# Mutating a minibinder against an actinomycete polyketide cyclase family protein

The target is a protein from Actinomycetes annotated as "polyketide cyclase / dehydrase and lipid transport".

Target sequence: MPQVDVVDETFVVAPPGAVAAVFADPAAWRGFWPDLRPKVYADRGDEGMRWTVTGALTGTMEVWLEPVLDGTLLHYFLRADLPGSPSPRRLHREKTRRQLAAKALAFRLKTILEDGRAPGCAP

Starting binder sequence: MNKERVEELRKVFDELVSKAGDNEELKKLFNSQIDGILKNEKYFKISLSQAADMIFYLEMSEILPPEDAAILKEKLAEAFGVEVEELQ

Backbone model:
């Protein structure tokens, strides 16, 4: 079991292709994950993307894009380890930091892609 | 959804928006979420999850103290008619 095991699920009122396009742009990854070095190992198009990661953590990261109602349920996964033998306190802080970062990224995507629209409301 | 429940949900959302402080981008996001709740019951679960996410984000960002987050979670659960344990 990975030391850092983060799952985030966020509904975005946008089609899966629009969400996918954001994650497919490598120029954006440094802003999303400044201390990680993602490398694509599976590009699933409108269904998402899978990366290996190195840097501050070593492991895997994935987005899975599920069409739901008038939008996309964005599933984010980070399954990675800290270097060395981190203390339980260090592990807790890292998981908390990564959970917050995942939610913050999802909120930014909602801001950009929804353009003020609420679920179930016309564009 | 009856009018009284809609009023309670709006109060909870207004309180969440106020807790975002000076973060205008976050306030705009939070405000945009309420219309879906009011309009269509099939979005009920999504709306609940989004409100819980707002509380989580404020708490983890240290904008909202844990005791205040707990109070808001109880208000949210009551307004949606669910148990606090059902919040994500």
């Amino acid at each position: 079991m990975p030391q850092v095991d983060v799952v985030d699920e966020t509904f975005v009122v946008a089609p899966p292709g629009a969400v996918a396009a954001v994650f497919a742009d490598p120029a954006a990854w440094r802003g999303f994950w400044p201390d990680l070095r993602p490398k694509v190992y599976a590009d699933r198009g409108d269904e998402g993307m899978r990366w290996t990661v190195t840097g501050a953590l070593t492991g895997t990261m994935e987005v899975w894009l599920e069409p739901v109602l008038d939008g996309t349920l964005l599933h984010y996964f980070l399954r990675a380890d800290l270097p060395g033998s981190p203390s339980p306190r260090r592990l807790h802080r890292e998981k908390t930091r990564r959970q917050l970062a995942a939610k913050a990224l999802a909120f930014r995507l909602k801001t950009i892609l929804e353009d003020g629209r609420a679920p179930g409301c016309a564009p | 959804m009856n009018k009284e429940r809609v009023e309670e949900l709006r109060k909870v959302f207004d309180e969440l928006v106020s807790k975002a402080g000076d973060n205008e981008e976050l306030k705009k996001l939070f405000n945009s979420q309420i219309d879906g709740i009011l309009k269509n019951e099939k979005y009920f679960k999504i709306s609940l999850s989004q409100a819980a996410d707002m509380i989580f984000y404020l708490e983890m960002s240290e904008i909202l103290p844990p005791e205040d987050a707990a109070i808001l979670k109880e208000k949210l659960a009551e307004a949606f008619g669910v148990e606090v344990e059902e919040l994500q």

All structures and effects described here come from computed predictions rather than measurements.

## 1. L29→M and K42→E

The L29→M, K42→E variant is predicted to lose affinity relative to the starting design, which remains the baseline. In the binder's second helix, L29 rests against target F107 and K110, whereas methionine keeps only F107. Loop residue 42 loses its faint touch on target L69, and binder Q50 its hydrogen bond to target K110. Thinner coverage of that lysine may contribute.

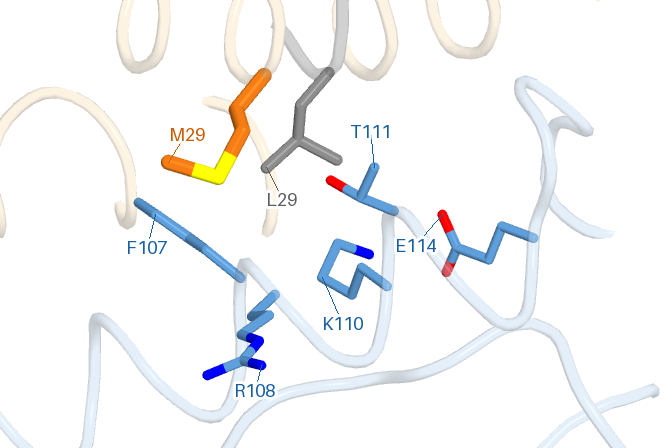
L29→M near target F107 and K110, with the old side chain gray, the new one orange and target residues blue. These views use one predicted model apiece and draw its polar contacts as dashes; some don't hold up in repeat predictions, and the text doesn't count them.

## 2. Y43→W and Y57→I

According to the model, Y43→W with Y57→I likely diminishes binding greatly. Binder Y43, in a loop, lies against target L69, D70, P119 and G120 and hydrogen-bonds to D70. Binder Y57, in the third helix, covers target L100, K103, A104 and F107. The variant cannot be placed reliably, perhaps because two broad contacts are reshaped at once.

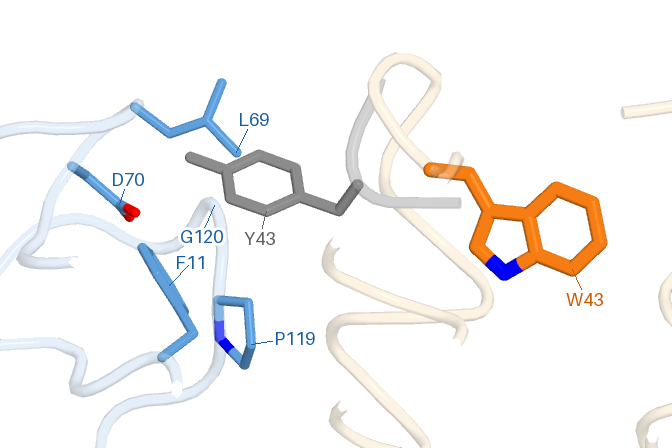
Y43→W with target F11, L69, D70, P119 and G120.

## 3. Q33→Y and F56→L

In predicted binding, the Q33→Y, F56→L variant is impaired. Q33, in the binder's second helix, hydrogen-bonds to target K110 and E114, while tyrosine merely leans on K110. In the third helix, the smaller leucine loses the contact F56 makes with target K103. Either loss could matter.

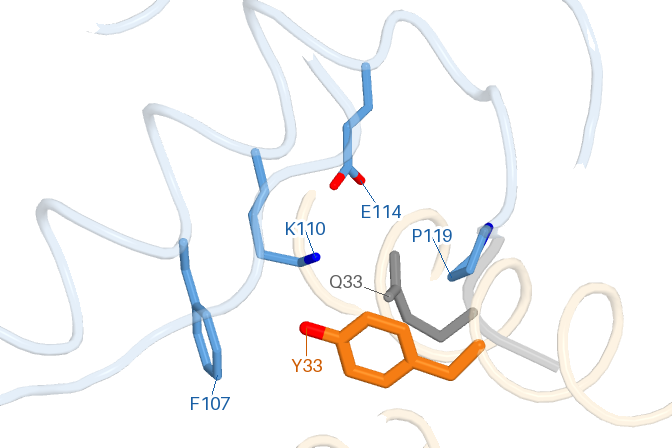
Q33→Y beside target F107, K110 and E114.

## 4. Y43→F and S61→E

The Y43→F, S61→E variant is expected to lose affinity. Phenylalanine preserves the ring's packing but, lacking a hydroxyl, cannot hydrogen-bond to target D70. In the binder's third helix, E61 presses on target L100, which serine only grazes. Both the missing bond and a charge beside a hydrophobic residue are plausible costs.

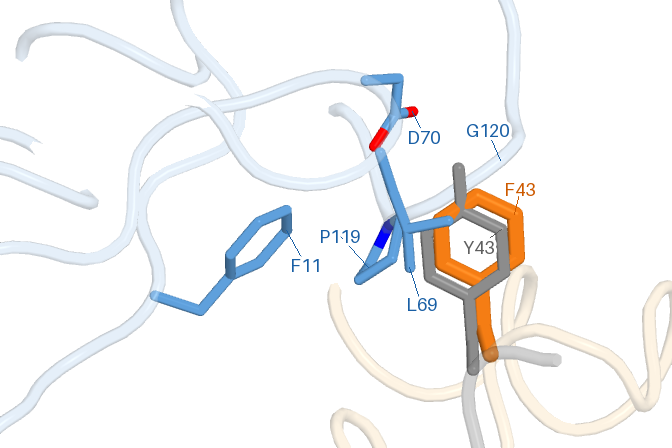
Y43→F among target L69, D70, P119 and G120.

## 5. G36→Y and D53→I

The model suggests that G36→Y with D53→I weakens binding. In the binder's second helix, Y36 gains contacts with target F11, V13 and P119 and a hydrogen bond to D70, but the binder shifts and its Y43 loses that same partner. In the third helix, I53 trades the aspartate's salt bridge with target K103 for packing on A106 and K110. The gains apparently do not repay the lost polar pairings.

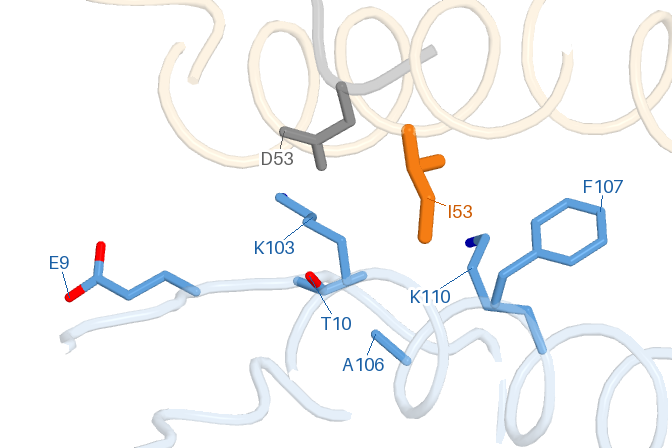
D53→I with target K103, A106, F107 and K110.

## 6. K42→S and S47→G

For the K42→S, S47→G variant, predicted binding is improved, and both mutations enter the baseline. Serine 42 only brushes target L69, as lysine does, and position 47 in the binder's third helix has no lasting target contact before or after. The contacts do not explain the gain. Binder Q50 even loses its hydrogen bond to target K110, suggesting that this bond is dispensable.

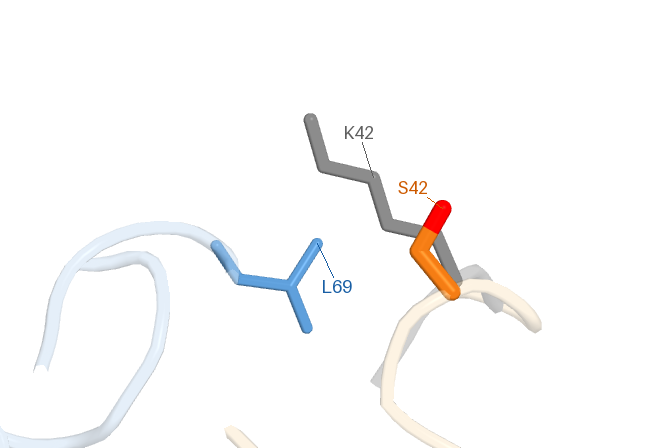
K42→S next to target L69.

## 7. G36→S and K39→L

The G36→S, K39→L variant is predicted to have lower affinity than the new baseline. Both sites lie in the binder's second helix, near the target's C-terminal loop. Serine settles against target P119, which glycine only skims, and leucine loses the lysine's marginal contact with target C121. Added contact need not help, and this spot may leave little room for a side chain.

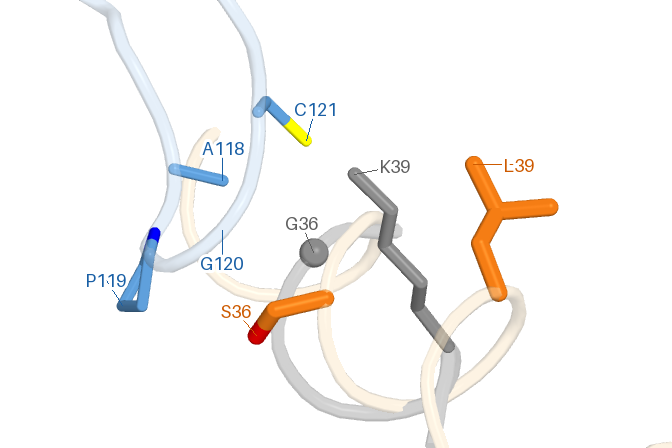
G36→S and K39→L alongside target A118, P119, G120 and C121.

## 8. G36→L and Q50→Y

Going by the model, G36→L with Q50→Y likely reduces binding sharply. Leucine meets target P119 and tyrosine, in the third helix, meets target K110, both more closely than the residues they replace. However, binder Y43 loses packing against target D70 and G120. Bulk at either site may pry the binder's loop away.

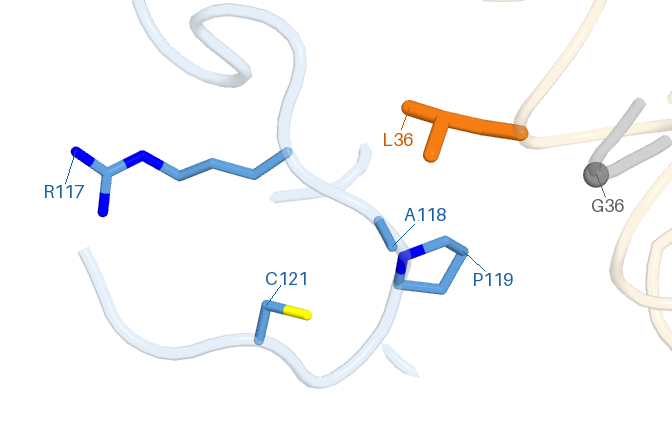
G36→L near target R117, A118, P119 and C121.

## 9. Q33→M and M54→F

Modelled binding of the Q33→M, M54→F variant is impaired. Methionine replaces the hydrogen bonds to target K110 and E114 with packing on F107 and K110. Binder F54, in the third helix, also moves onto target F107, while binder L26 and F30 lose it. The newcomers seem to displace existing partners of that ring.

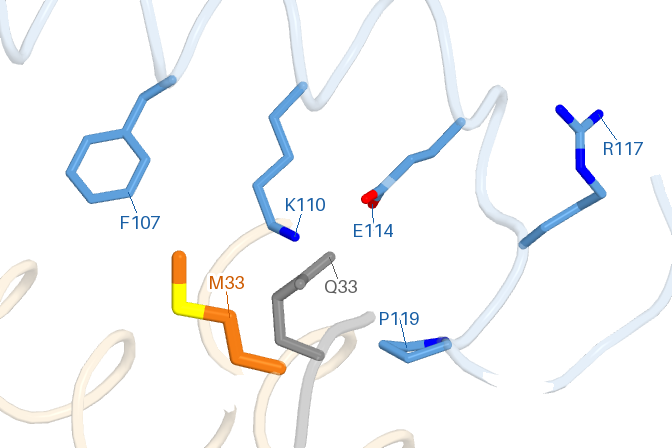
Q33→M with target F107, K110 and E114.

## 10. Q50→K and F56→M

The Q50→K, F56→M variant is expected to lose much of its affinity. In the baseline, binder Q50 sits just within reach of target F11 and K110, and binder F56 lies against target Q99 and K103. No dependable complex emerges for the variant, so repulsion between lysines and loss of the aromatic ring are only possible explanations.

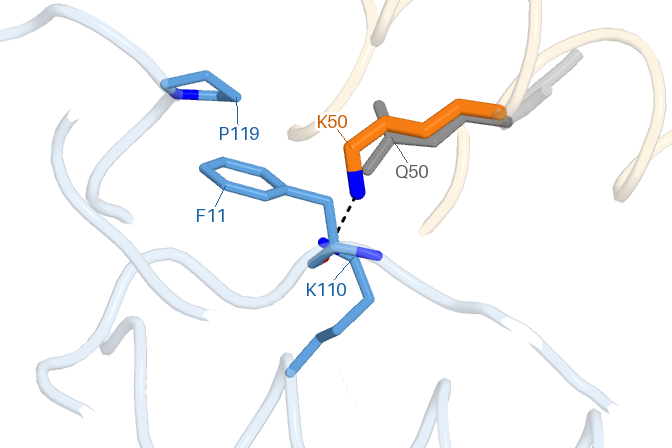
Q50→K near target F11, K110 and P119.

## 11. F30→V and Y57→S

The model indicates that F30→V with Y57→S likely weakens binding severely. Both original rings, from the binder's second and third helices, contact target F107, and Y57 also spans target L100, K103 and A104. The variant's placement is uncertain, but such small replacements would probably leave this largely hydrophobic surface poorly covered.

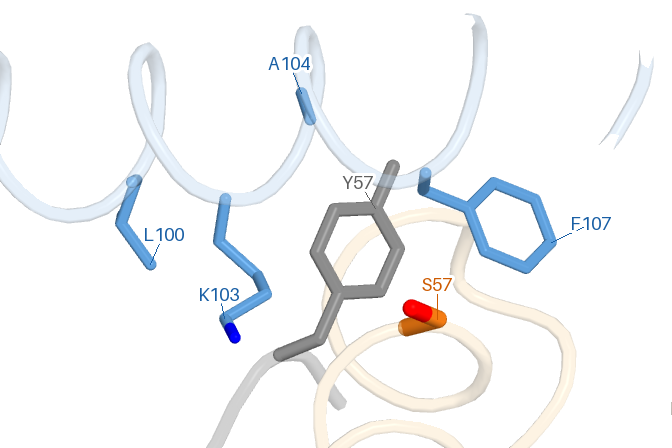
Y57→S with target L100, K103, A104 and F107.

## 12. Q33→D and E78→R

In predicted binding, the Q33→D, E78→R variant is greatly improved, and both mutations join the baseline. Aspartate exchanges the glutamine's hydrogen bonds for a salt bridge with target K110, although it also sits near the like charge of target E114. Position 78, in the binder's fourth helix, makes no stable target contact in either form. The salt bridge is the visible candidate for the gain, but R78 may contribute indirectly.

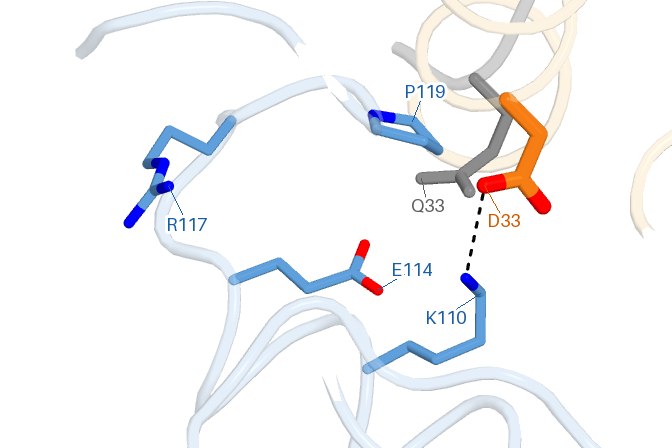
Q33→D beside target K110, E114 and R117.

## 13. D33→E and K39→R

The D33→E, K39→R variant is predicted to fall far below the new baseline in affinity. Glutamate keeps the salt bridge to target K110, packs against it and remains near target E114, while R39 only grazes target C121. Elsewhere, binder D53 loses contact with target F107. These modest changes hardly explain so large a drop, though the longer acid may fit less well.

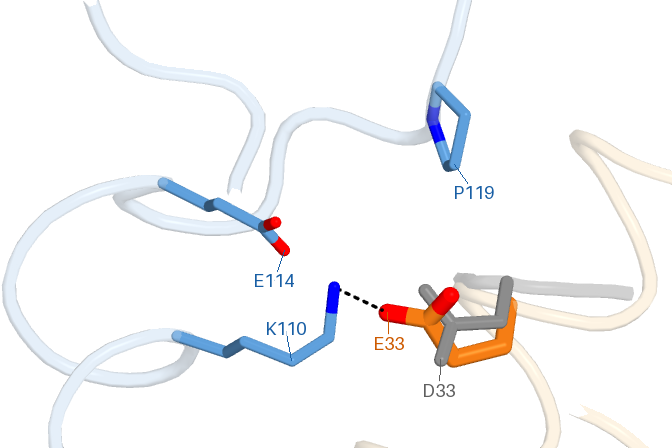
D33→E with target K110, E114 and P119.

## 14. D35→E and F56→Y

By the model's account, D35→E with F56→Y likely diminishes binding greatly. E35, in the binder's second helix, gains only a glancing contact with target A118. Tyrosine 56 hydrogen-bonds to target Q99 but gives up the phenylalanine's packing on K103. A ring against the lysine's hydrocarbon stem may be worth more than the new bond.

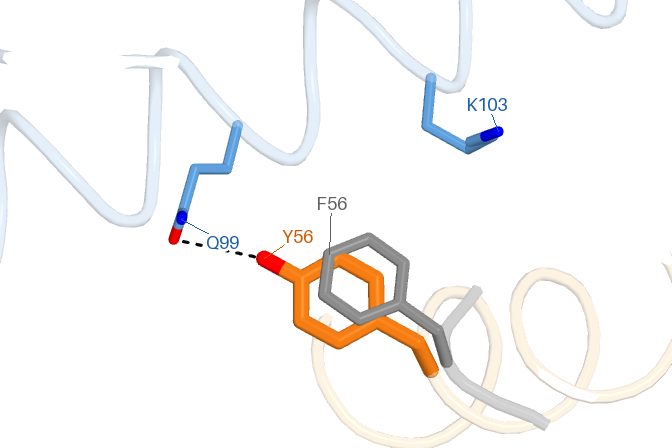
F56→Y near target Q99 and K103.

## 15. Y43→K and S61→I

Computed binding of the Y43→K, S61→I variant is about unchanged, and the baseline stays. Lysine loses the ring's contacts with target F11 and P119, but retains L69 and the hydrogen bond to the G120 backbone, and forms a salt bridge with D70. Isoleucine adds hydrophobic contact with target L100. Lysine may substitute by serving the same polar partners, or I61 may offset a loss.

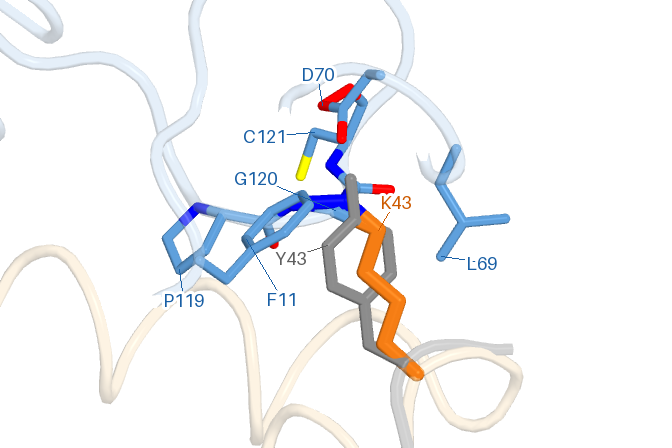
Y43→K among target F11, L69, D70, P119 and G120.

## 16. F30→L and D53→E

The F30→L, D53→E variant is expected to suffer a large loss of affinity. Neither new residue keeps the contact with target F107. Glutamate still pairs with target K103, but its longer side chain approaches the like charge of target D8. Binder F56 also loses target K103, and binder Y57 loses target A104, so poorer packing and repulsion may both contribute.

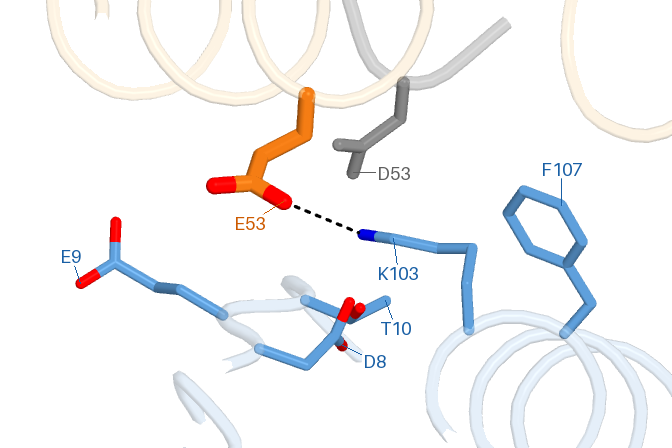
D53→E with target D8, K103 and F107.

## 17. G36→A and I46→L

From what the model says, G36→A with I46→L likely lowers binding. Alanine rests on target P119, while leucine, in the binder's third helix, keeps the isoleucine's contacts with target F11 and L69 and adds V68. No lost contact explains the result, though it fits the idea that position 36 has little room.

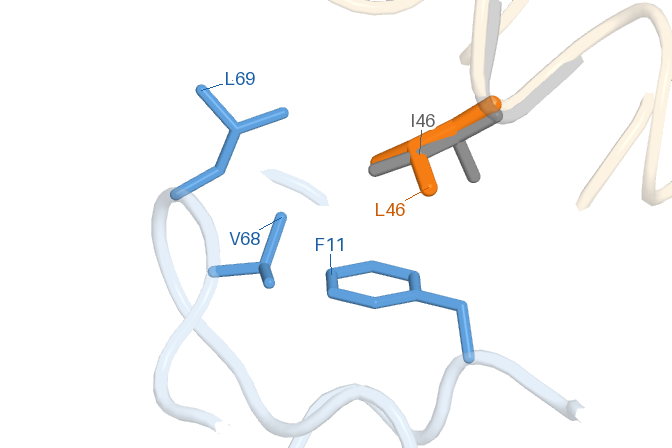
I46→L beside target F11, V68 and L69.

## 18. Y43→I and S61→W

Predicted binding of the Y43→I, S61→W variant is badly impaired, and no trustworthy arrangement of the complex results. An isoleucine side chain cannot supply the tyrosine's hydrogen bonds to target D70 and the G120 backbone, and tryptophan adds considerable bulk where serine brushes target L100. Either could be responsible.

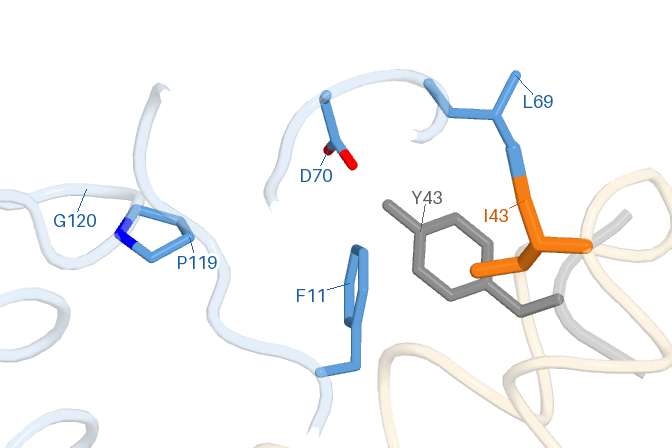
Y43→I with target F11, L69, D70, P119 and G120.

## The resulting design and what the target favors

The best design is variant 12, which carries Q33→D, K42→S, S47→G and E78→R and is predicted to bind far better than the start.

Final binder sequence: MNKERVEELRKVFDELVSKAGDNEELKKLFNSDIDGILKNESYFKIGLSQAADMIFYLEMSEILPPEDAAILKEKLARAFGVEVEELQ

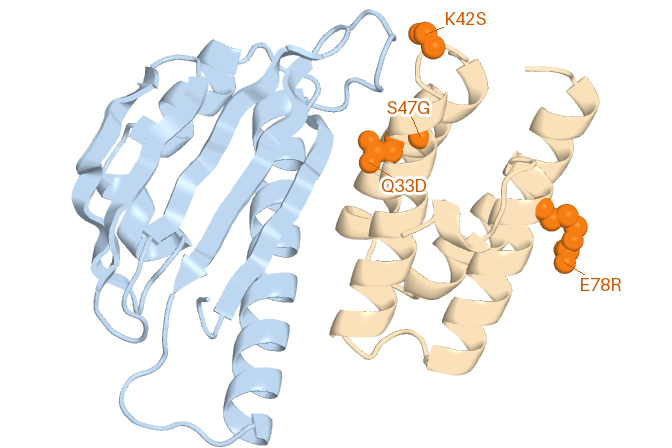
The whole final complex, with the target pale blue, the binder pale orange and side chains that differ from the start as orange spheres.

The predictions favor hydrophobic cover along the target helix bearing L100, A104 and F107. Binder L26, L29, F30 and Y57 gather around target F107, while binder F56 lies on target K103 and binder M60 on target L100. Every variant that replaces F30, F56 or Y57 fares worse, although paired mutations prevent assigning individual blame.

They also favor short acids facing that helix's lysines: binder D33 for target K110 and binder D53 for target K103. Variants with glutamate keep these salt bridges yet fare far worse, suggesting that reach matters as well as charge.

Nearby, binder I46 covers target F11 and L69, and binder position 43 appears to need a long side chain with a polar tip for target D70 and the G120 backbone. Tyrosine serves, and lysine may too. The predictions favor keeping glycine at binder position 36 and avoiding a purely hydrophobic residue at 43, extra crowding around target F107, and smaller replacements for the binder's interface rings.